Scientist: The target is the ribosomal protein S18 acetylase RimI, from the Terrabacteria group: MTFKSITNDELQTCAELLMRTYNCPPWNDRWTAESALRYVSEFFGFPRFFGFAAFEGDELVGAMFCREHTWYTNDELYVDEFFIAPEHQRKGYGAAMLKYAEDYIKSKGLAGFTLLTNRYMPAPRFYEKNGFTTAEHVMFMYKEV

The starting design is a 91-residue minibinder: MSKYFEYFRELLDDPEEKEELDKAAEIIEAALRKVKDTGSDEDAEELLELLAEFFDEFFGDEDLSFGPAAPGIEDKKPQSNFVKNLIEDLP

Structure prediction before any mutation:
């Protein structure tokens, strides 16, 4: 497995993968080429962007879109999106991609990962297996306007 | 069985496990029909808990794709676009 930094040249390919992946189970979203490209392009445009694509040979396996951000004790890596192509799921590639990002975290002296995930989908179990802990005192809130 | 559960069924190799998945899918599809009939947030929350249990039982510790990390407002509601799309796919 090899890893490549996401630059402007990779955004189209990553958007296509995101659309194909999230339009499949378990999410069955309705991403379009335009909305998917806009979505990943916004992450790429964030300050302190860190993102990478994972390959097995020449085949794109998945991508992770992150950004570093400030905290007063130590800076952190926030995961905006993390997806694996449907045909490459259930093969341990998710753990390998986390390991790569952990090595980056260590090399930069960051405190660790933070992210949001849907409690009713499969990802929380995967994250817990890989050492993540739920922040029980923090809530994600919304208000329809 | 909806195409949604057929997808997961085809990820399994063991015929016995496929049979157990079929039973779980029937229970979840009944819960989906209940949400369709009642339009109840409480019924939608129960459905989502059943779905979480389904993923834990059959695909726990699996690196399935991780989905949108911060879904939009409509998908934060119990009767989300996700749930509505599942109801549309019921046989």
């Amino acid at each position: 497995m090899t890893f490549k930094s996401i630059t402007n040249d990779e955004l189209q390919t990553c958007a296509e993968l995101l659309m194909r992946t999230y339009n499949c189970p378990p999410w069955n979203d309705r991403w379009t080429a335009e909305s998917a490209l806009r979505y990943v392009s916004e992450f790429f445009g964030f300050p302190r962007f860190f993102g990478f694509a994972a390959f097995e040979g020449d085949e794109l396996v998945g991508a992770m879109f992150c950004r570093e951000h400030t905290w007063y004790t130590n800076d952190e890596l926030y995961v905006d999106e993390f997806f694996i192509a449907p045909e490459h799921q259930r093969k341990g590639y998710g753990a390998a991609m986390l390991k790569y990002a952990e090595d980056y975290i260590k090399s930069k002296g960051l405190a660790g990962f933070t992210l949001l995930t849907n409690r009713y989908m499969p990802a929380p179990r995967f994250y817990e297996k890989n050492g993540f802990t739920t922040a029980e005192h923090v809530m994600f809130m919304y208000k329809e306007v | 069985m909806s195409k949604y559960f057929e997808y997961f069924r085809e990820l399994l190799d063991d015929p016995e496990e496929k049979e157990e998945l079929d039973k779980a899918a029937e229970i979840i599809e009944a819960a989906l029909r209940k949400v369709k009939d009642t339009g109840s947030d409480e019924d939608a929350e129960e459905l989502l808990e059943l779905l979480a249990e389904f993923f834990d039982e059959f695909f726990g510790d699996e690196d399935l794709s991780f989905g949108p990390a911060a879904p939009g407002i409509e998908d934060k509601k119990p009767q989300s676009n996700f749930v509505k799309n599942l109801i549309e796919d019921l046989p």

How does it sit on RimI?

Colleague: The structures and binding effects, however believable, are all computed, not measured. In the binder's first helix, Tyr4 and Phe8 cover target Pro25 and Pro26. Its third helix lies against target Tyr120 and sets Phe55 among target Pro26, Met121 and Pro122. A long loop follows, in which Asp63 hydrogen-bonds to the target backbone from Arg90 to Gly94, and Phe66 occupies a hydrophobic pocket. This design is our first template, meaning the best so far, on which each variant is built.

Scientist: What does F66L do to the binder?

Colleague: It is predicted to be harmless, but no better, so the template stays. Leucine loses target Phe83 while still touching target Phe82, Ile84, Ala123 and Phe126. The pocket apparently accepts a smaller, nonaromatic side chain.

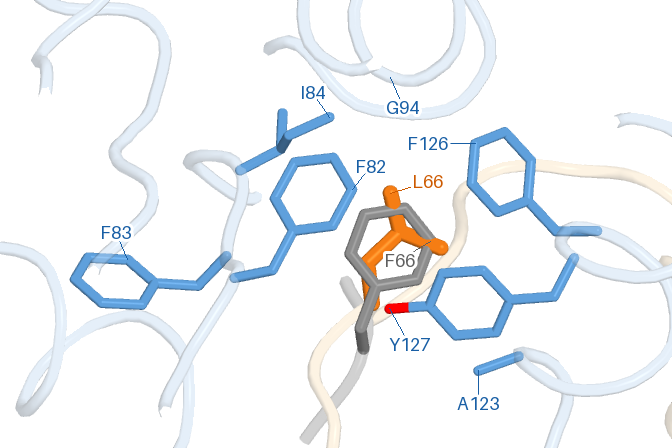
F66L near target Phe82, Ile84 and Phe126, with the old side chain gray, the new one orange and target residues blue. Dashes in these pictures mark polar contacts in a single prediction; the text goes by what most predictions agree on, which may be fewer bonds.

Scientist: And F8Y with F55R?

Colleague: Predicted binding is weaker. Tyr8 keeps target Pro25 but loses Pro26. Arg55 gives up target Met121 and hydrogen-bonds to the backbone of target Tyr120. That polar contact may be poor compensation for nonpolar packing, though either mutation could be responsible.

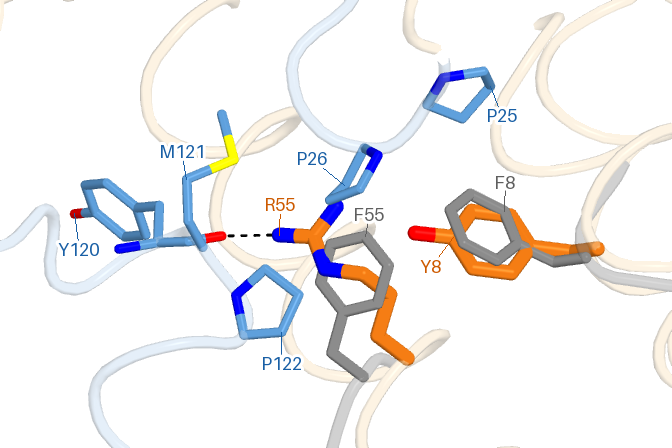
F55R and F8Y with target Pro25, Pro26, Tyr120, Met121 and Pro122.

Scientist: What about F82L, at the binder's own Phe82?

Colleague: Expected affinity is about the same. In the fourth helix, phenylalanine rests on target Trp27 and Met121, while leucine reaches only Met121. This contact with the tryptophan seems dispensable.

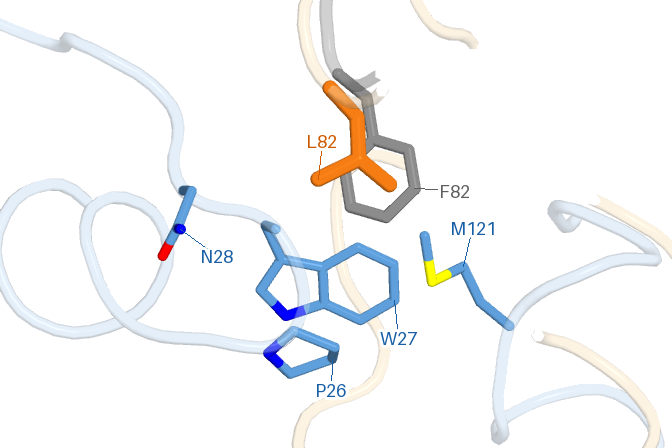
Binder mutation F82L beside target Trp27 and Met121.

Scientist: How do F55Y and F66D fare together?

Colleague: They come out far behind in the prediction. The binder cannot be placed reliably, so there are no new contacts to read. Burying a charged aspartate in a hydrophobic pocket is a likely cost, but the added hydroxyl at position 55 may contribute.

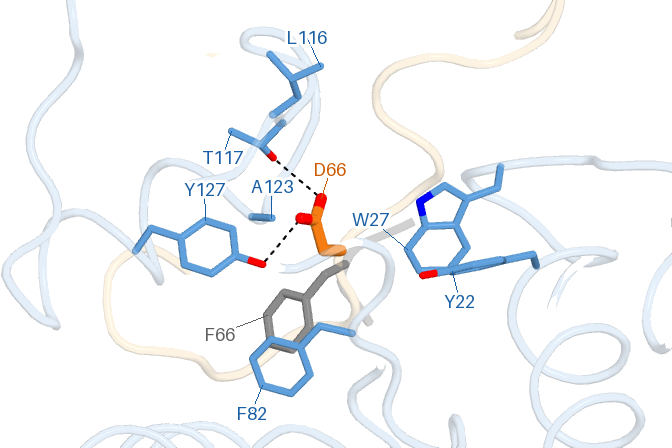
F66D with target Tyr22, Trp27, Phe82 and Ala123.

Scientist: Suppose we combine Y7K and S65Y.

Colleague: The variant is level with the template in the prediction. Lys7 still touches target Pro25 and adds a hydrogen bond to the backbone of target Asn23. In the loop, position 65 leaves target Trp27 for Ile84 and Phe126, and binder Gly67 switches its backbone bond from target Tyr22 to Phe82. The loop seems to rearrange without net benefit.

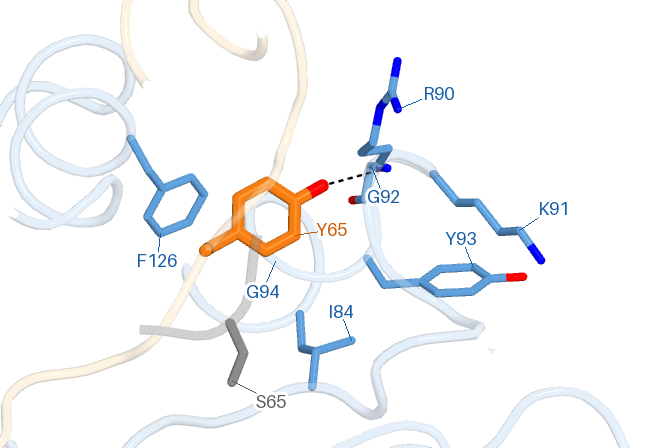
S65Y near target Ile84, Arg90 and Phe126.

Scientist: What happens with G67M and K77S?

Colleague: They are expected to reduce affinity. Met67 settles against target Tyr22 and Trp27, which binder Pro68 leaves for other partners. Further along the loop, Ser77 loses lysine's salt bridge to target Glu144 and most of its contact with Tyr142. Either the shifted loop or the lost charge pair could explain it.

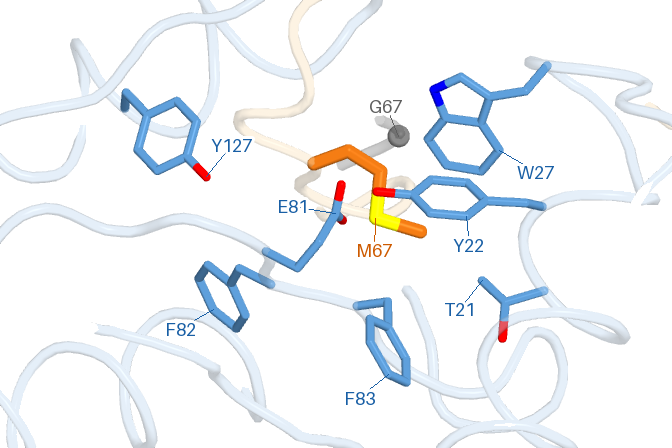
G67M beside target Tyr22, Trp27 and Glu81.

Scientist: And L64Y with F82Q?

Colleague: Predicted binding hardly changes. Tyr64 lies against target Arg90 and Pro122, as leucine did. Gln82 keeps target Trp27 and trades Met121 for a hydrogen bond to Asp29. Both binder positions appear tolerant.

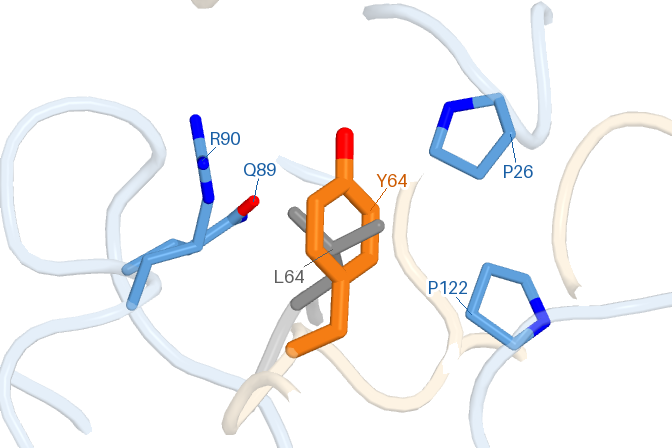
L64Y near target Gln89, Arg90 and Pro122.

Scientist: What do L11D and E49M give?

Colleague: The pair is predicted to be harmless, without any gain. Asp11 in the first helix lets go of target Arg90. Met49 in the third loses the salt bridge to target Arg119 and only grazes Tyr120. Those contacts may matter little, or new ones from the fourth helix to target Asn28 and Arg30 may compensate.

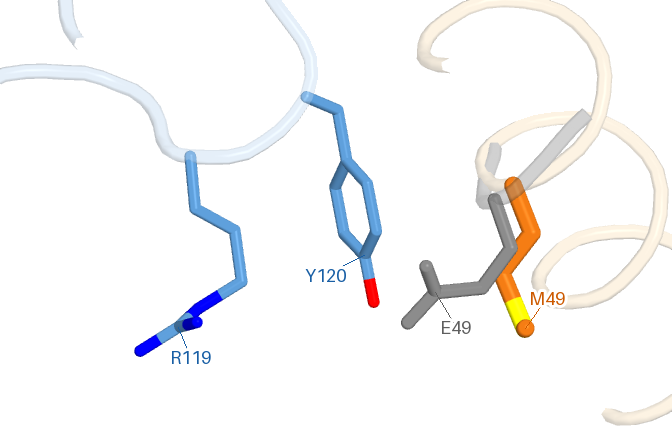
E49M beside target Arg119 and Tyr120.

Scientist: What about F66H?

Colleague: It ties with the template in the prediction. Histidine retains target Phe82, Ile84 and Phe126, losing Phe83 and Ala123. Unlike aspartate, it is a ring and often uncharged, which may be why the pocket tolerates it.

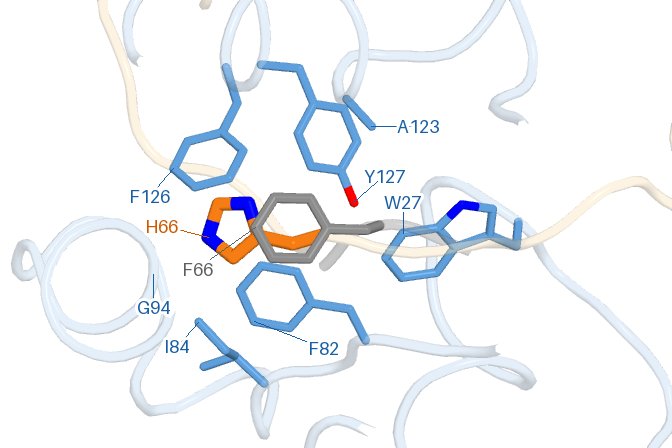
F66H among target Phe82, Ile84 and Phe126.

Scientist: And P71R?

Colleague: It is expected to enhance affinity, and this variant becomes the template. The loop proline had no lasting target contact, whereas arginine lies on target Trp27 and forms a salt bridge with Asp29. A long, positive side chain plausibly suits an aromatic ring beside an acid. Several backbone hydrogen bonds from the loop disappear, so removing proline may also reshape it.

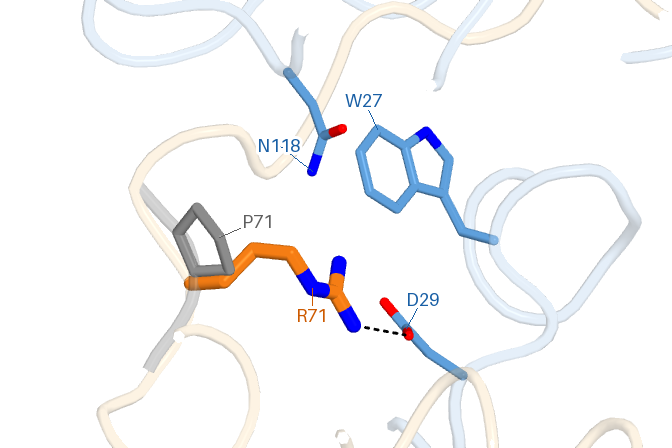
P71R with target Trp27, Asp29 and Asn118.

Scientist: What if L51I and F66L are added to that?

Colleague: The variant comes out ahead in the prediction, and both mutations carry forward. Position 51, in the third helix, only brushes target Tyr120 before and after. Leu66 keeps target Phe82 and Phe126, loses Ile84 and Ala123 in this model, and makes a backbone hydrogen bond to target Tyr127. The contacts don't clearly explain the gain, and F66L alone was neutral on the earlier template.

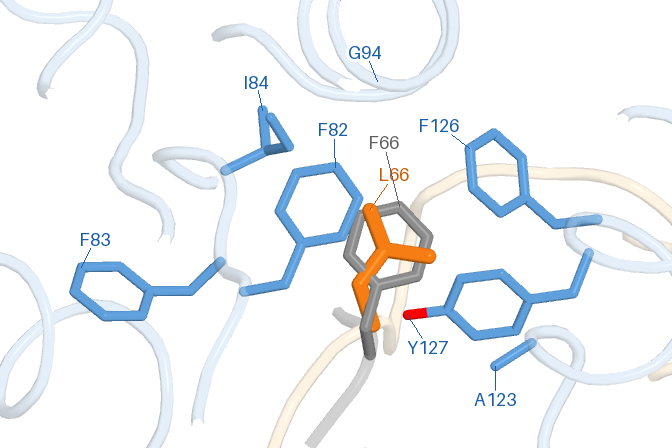
F66L near target Phe82, Phe126 and Tyr127.

Scientist: How about D61W with R71A?

Colleague: Predicted binding is much weaker. In the loop, Trp61 still touches target Arg125 but loses aspartate's salt bridge to Lys129. Ala71 reaches neither target Trp27 nor Asp29. The lost charge pairs or the tryptophan's bulk could be costly, and this variant cannot separate them.

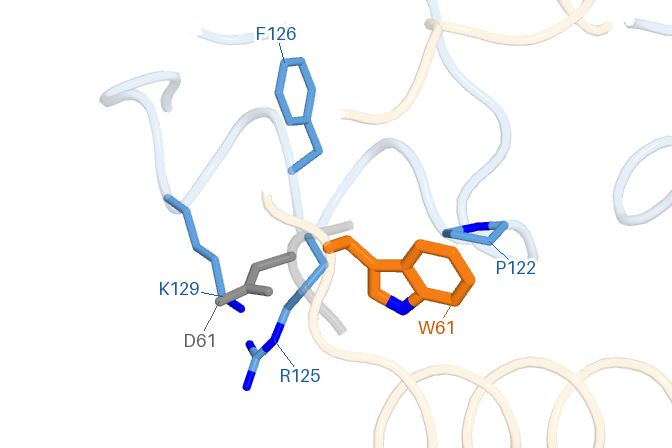
D61W beside target Arg125, Phe126 and Lys129.

Scientist: And D61G with S65G?

Colleague: They are predicted to stabilize the complex, and both join the template. Gly61 gives up the salt bridge to target Lys129, and Gly65 only skims target Pro26 and Trp27, where serine had rested. Some contacts with target Arg90 go too, so contacts don't account for the gain. Glycine allows backbone angles that other residues resist, which might let the loop settle with less strain. The Lys129 bridge, at least, looks unnecessary.

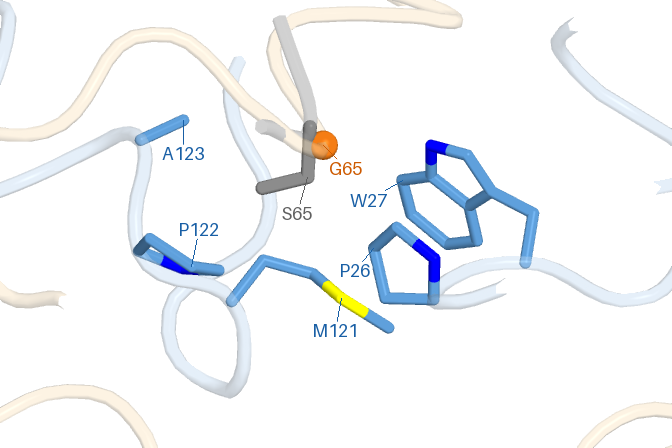
S65G near target Pro26, Trp27, Met121 and Ala123.

Scientist: What does F55I do?

Colleague: It is predicted to be harmful. Isoleucine holds target Met121 and Pro122 but no longer touches Pro26. Being hydrophobic seems insufficient here: the phenyl ring spans two separate stretches of the target, and the shorter, branched side chain does not.

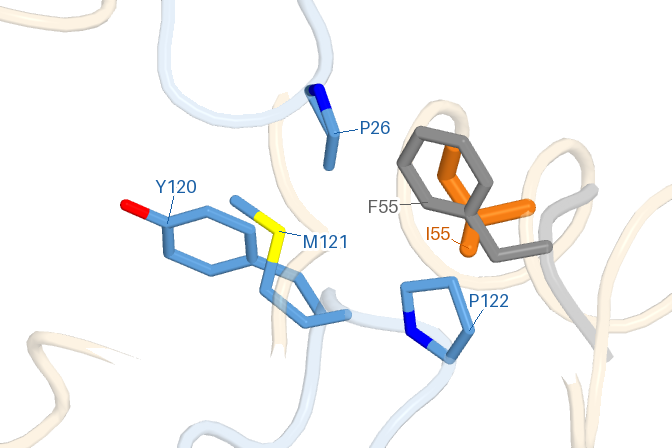
F55I among target Pro26, Met121 and Pro122.

Scientist: What about R71M with N85S?

Colleague: Expected affinity is essentially unchanged, so the template stays. Met71 leaves target Trp27 and Asp29 for Asn118, while Ser85 in the fourth helix loses a hydrogen bond to the backbone of target Asn28. Binder Glu62 regains its salt bridge to target Arg90, perhaps offsetting these losses. Arginine thus appears replaceable, possibly because another long side chain can find its own partner.

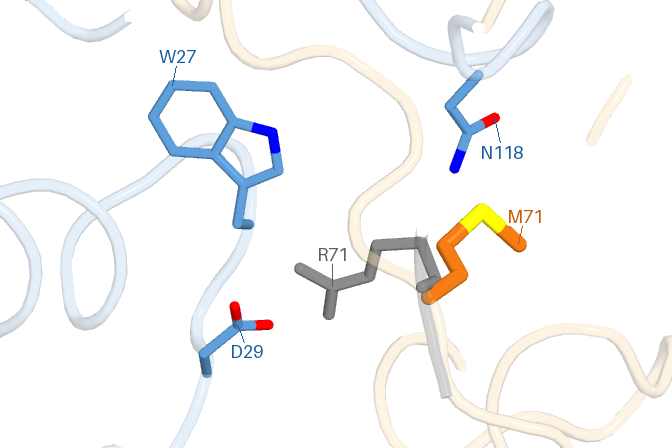
R71M with target Trp27, Asp29 and Asn118.

Scientist: And D63S?

Colleague: That is predicted to destabilize the complex severely, leaving no dependable bound arrangement. In the template, Asp63 sits against target Ile84, Gly94 and Phe126 and hydrogen-bonds to the backbone of Arg90 and Gly94. Backbone NH groups in a loop can cradle a negative charge, and serine, shorter and neutral, probably cannot supply that anchor.

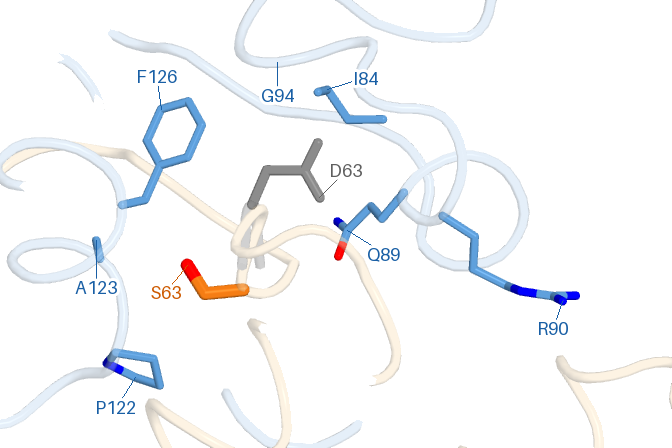
D63S near target Ile84, Arg90, Gly94 and Phe126.

Scientist: What does F55A do?

Colleague: It falls far behind in the prediction. Alanine still touches target Met121 and Pro122 but loses Pro26, and binder Tyr4 also loses its hold on target Pro25, Pro26 and Asn28. This suggests that Phe55 helps seat the first helix too, which would explain why alanine costs more than isoleucine.

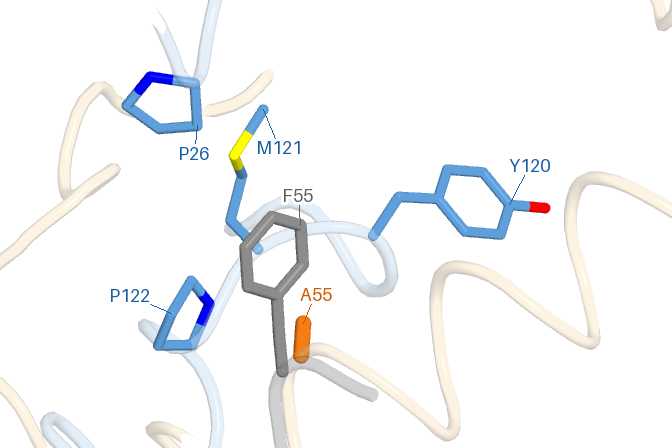
F55A among target Pro26, Tyr120, Met121 and Pro122.

Scientist: Which design is best overall?

Colleague: The one carrying L51I, D61G, S65G, F66L and P71R, whose predicted binding is far stronger than the starting design's: MSKYFEYFRELLDDPEEKEELDKAAEIIEAALRKVKDTGSDEDAEELLELIAEFFDEFFGGEDLGLGPAARGIEDKKPQSNFVKNLIEDLP

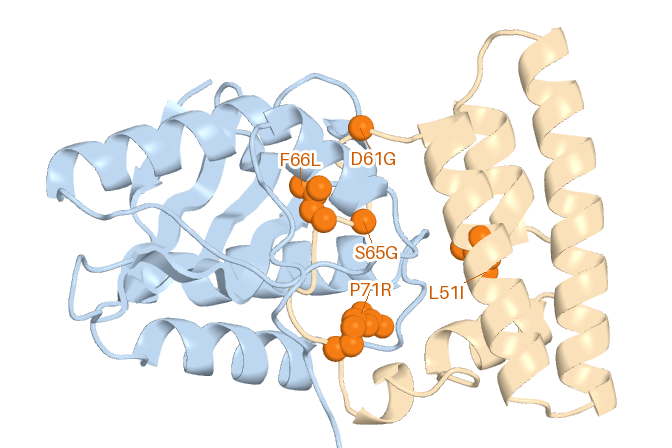
The final complex, with the target pale blue, the binder pale orange and side chains that differ from the start as orange spheres.

Scientist: So what does RimI want from a binder?

Colleague: The predictions most clearly favor two binder anchors present from the start: an aspartate at 63, facing the target backbone at Arg90 and Gly94, and a phenylalanine at 55, bridging target Pro26 to Met121 and Pro122. Beside that ring, aromatic residues in the first helix cover target Pro25 and Pro26, though no variant isolates their contribution. Binder position 66 accepts leucine, phenylalanine or histidine against target Phe82 and Phe126.

They also favor a long side chain at binder position 71, with arginine pairing well with target Trp27 and Asp29, and glycines at 61 and 65, which were only tried together. Binder positions 7, 11, 49, 64, 82 and 85 tolerated the substitutions tried.

The predictions argue against shrinking Phe55 or removing the Asp63 carboxylate. With less certainty, because the mutations came in pairs, they warn against aspartate at 66, arginine at 55, alanine at 71 and bulk at 61 or 67. Extra contacts alone are a poor guide, since modelled binding improved even as the loop shed some.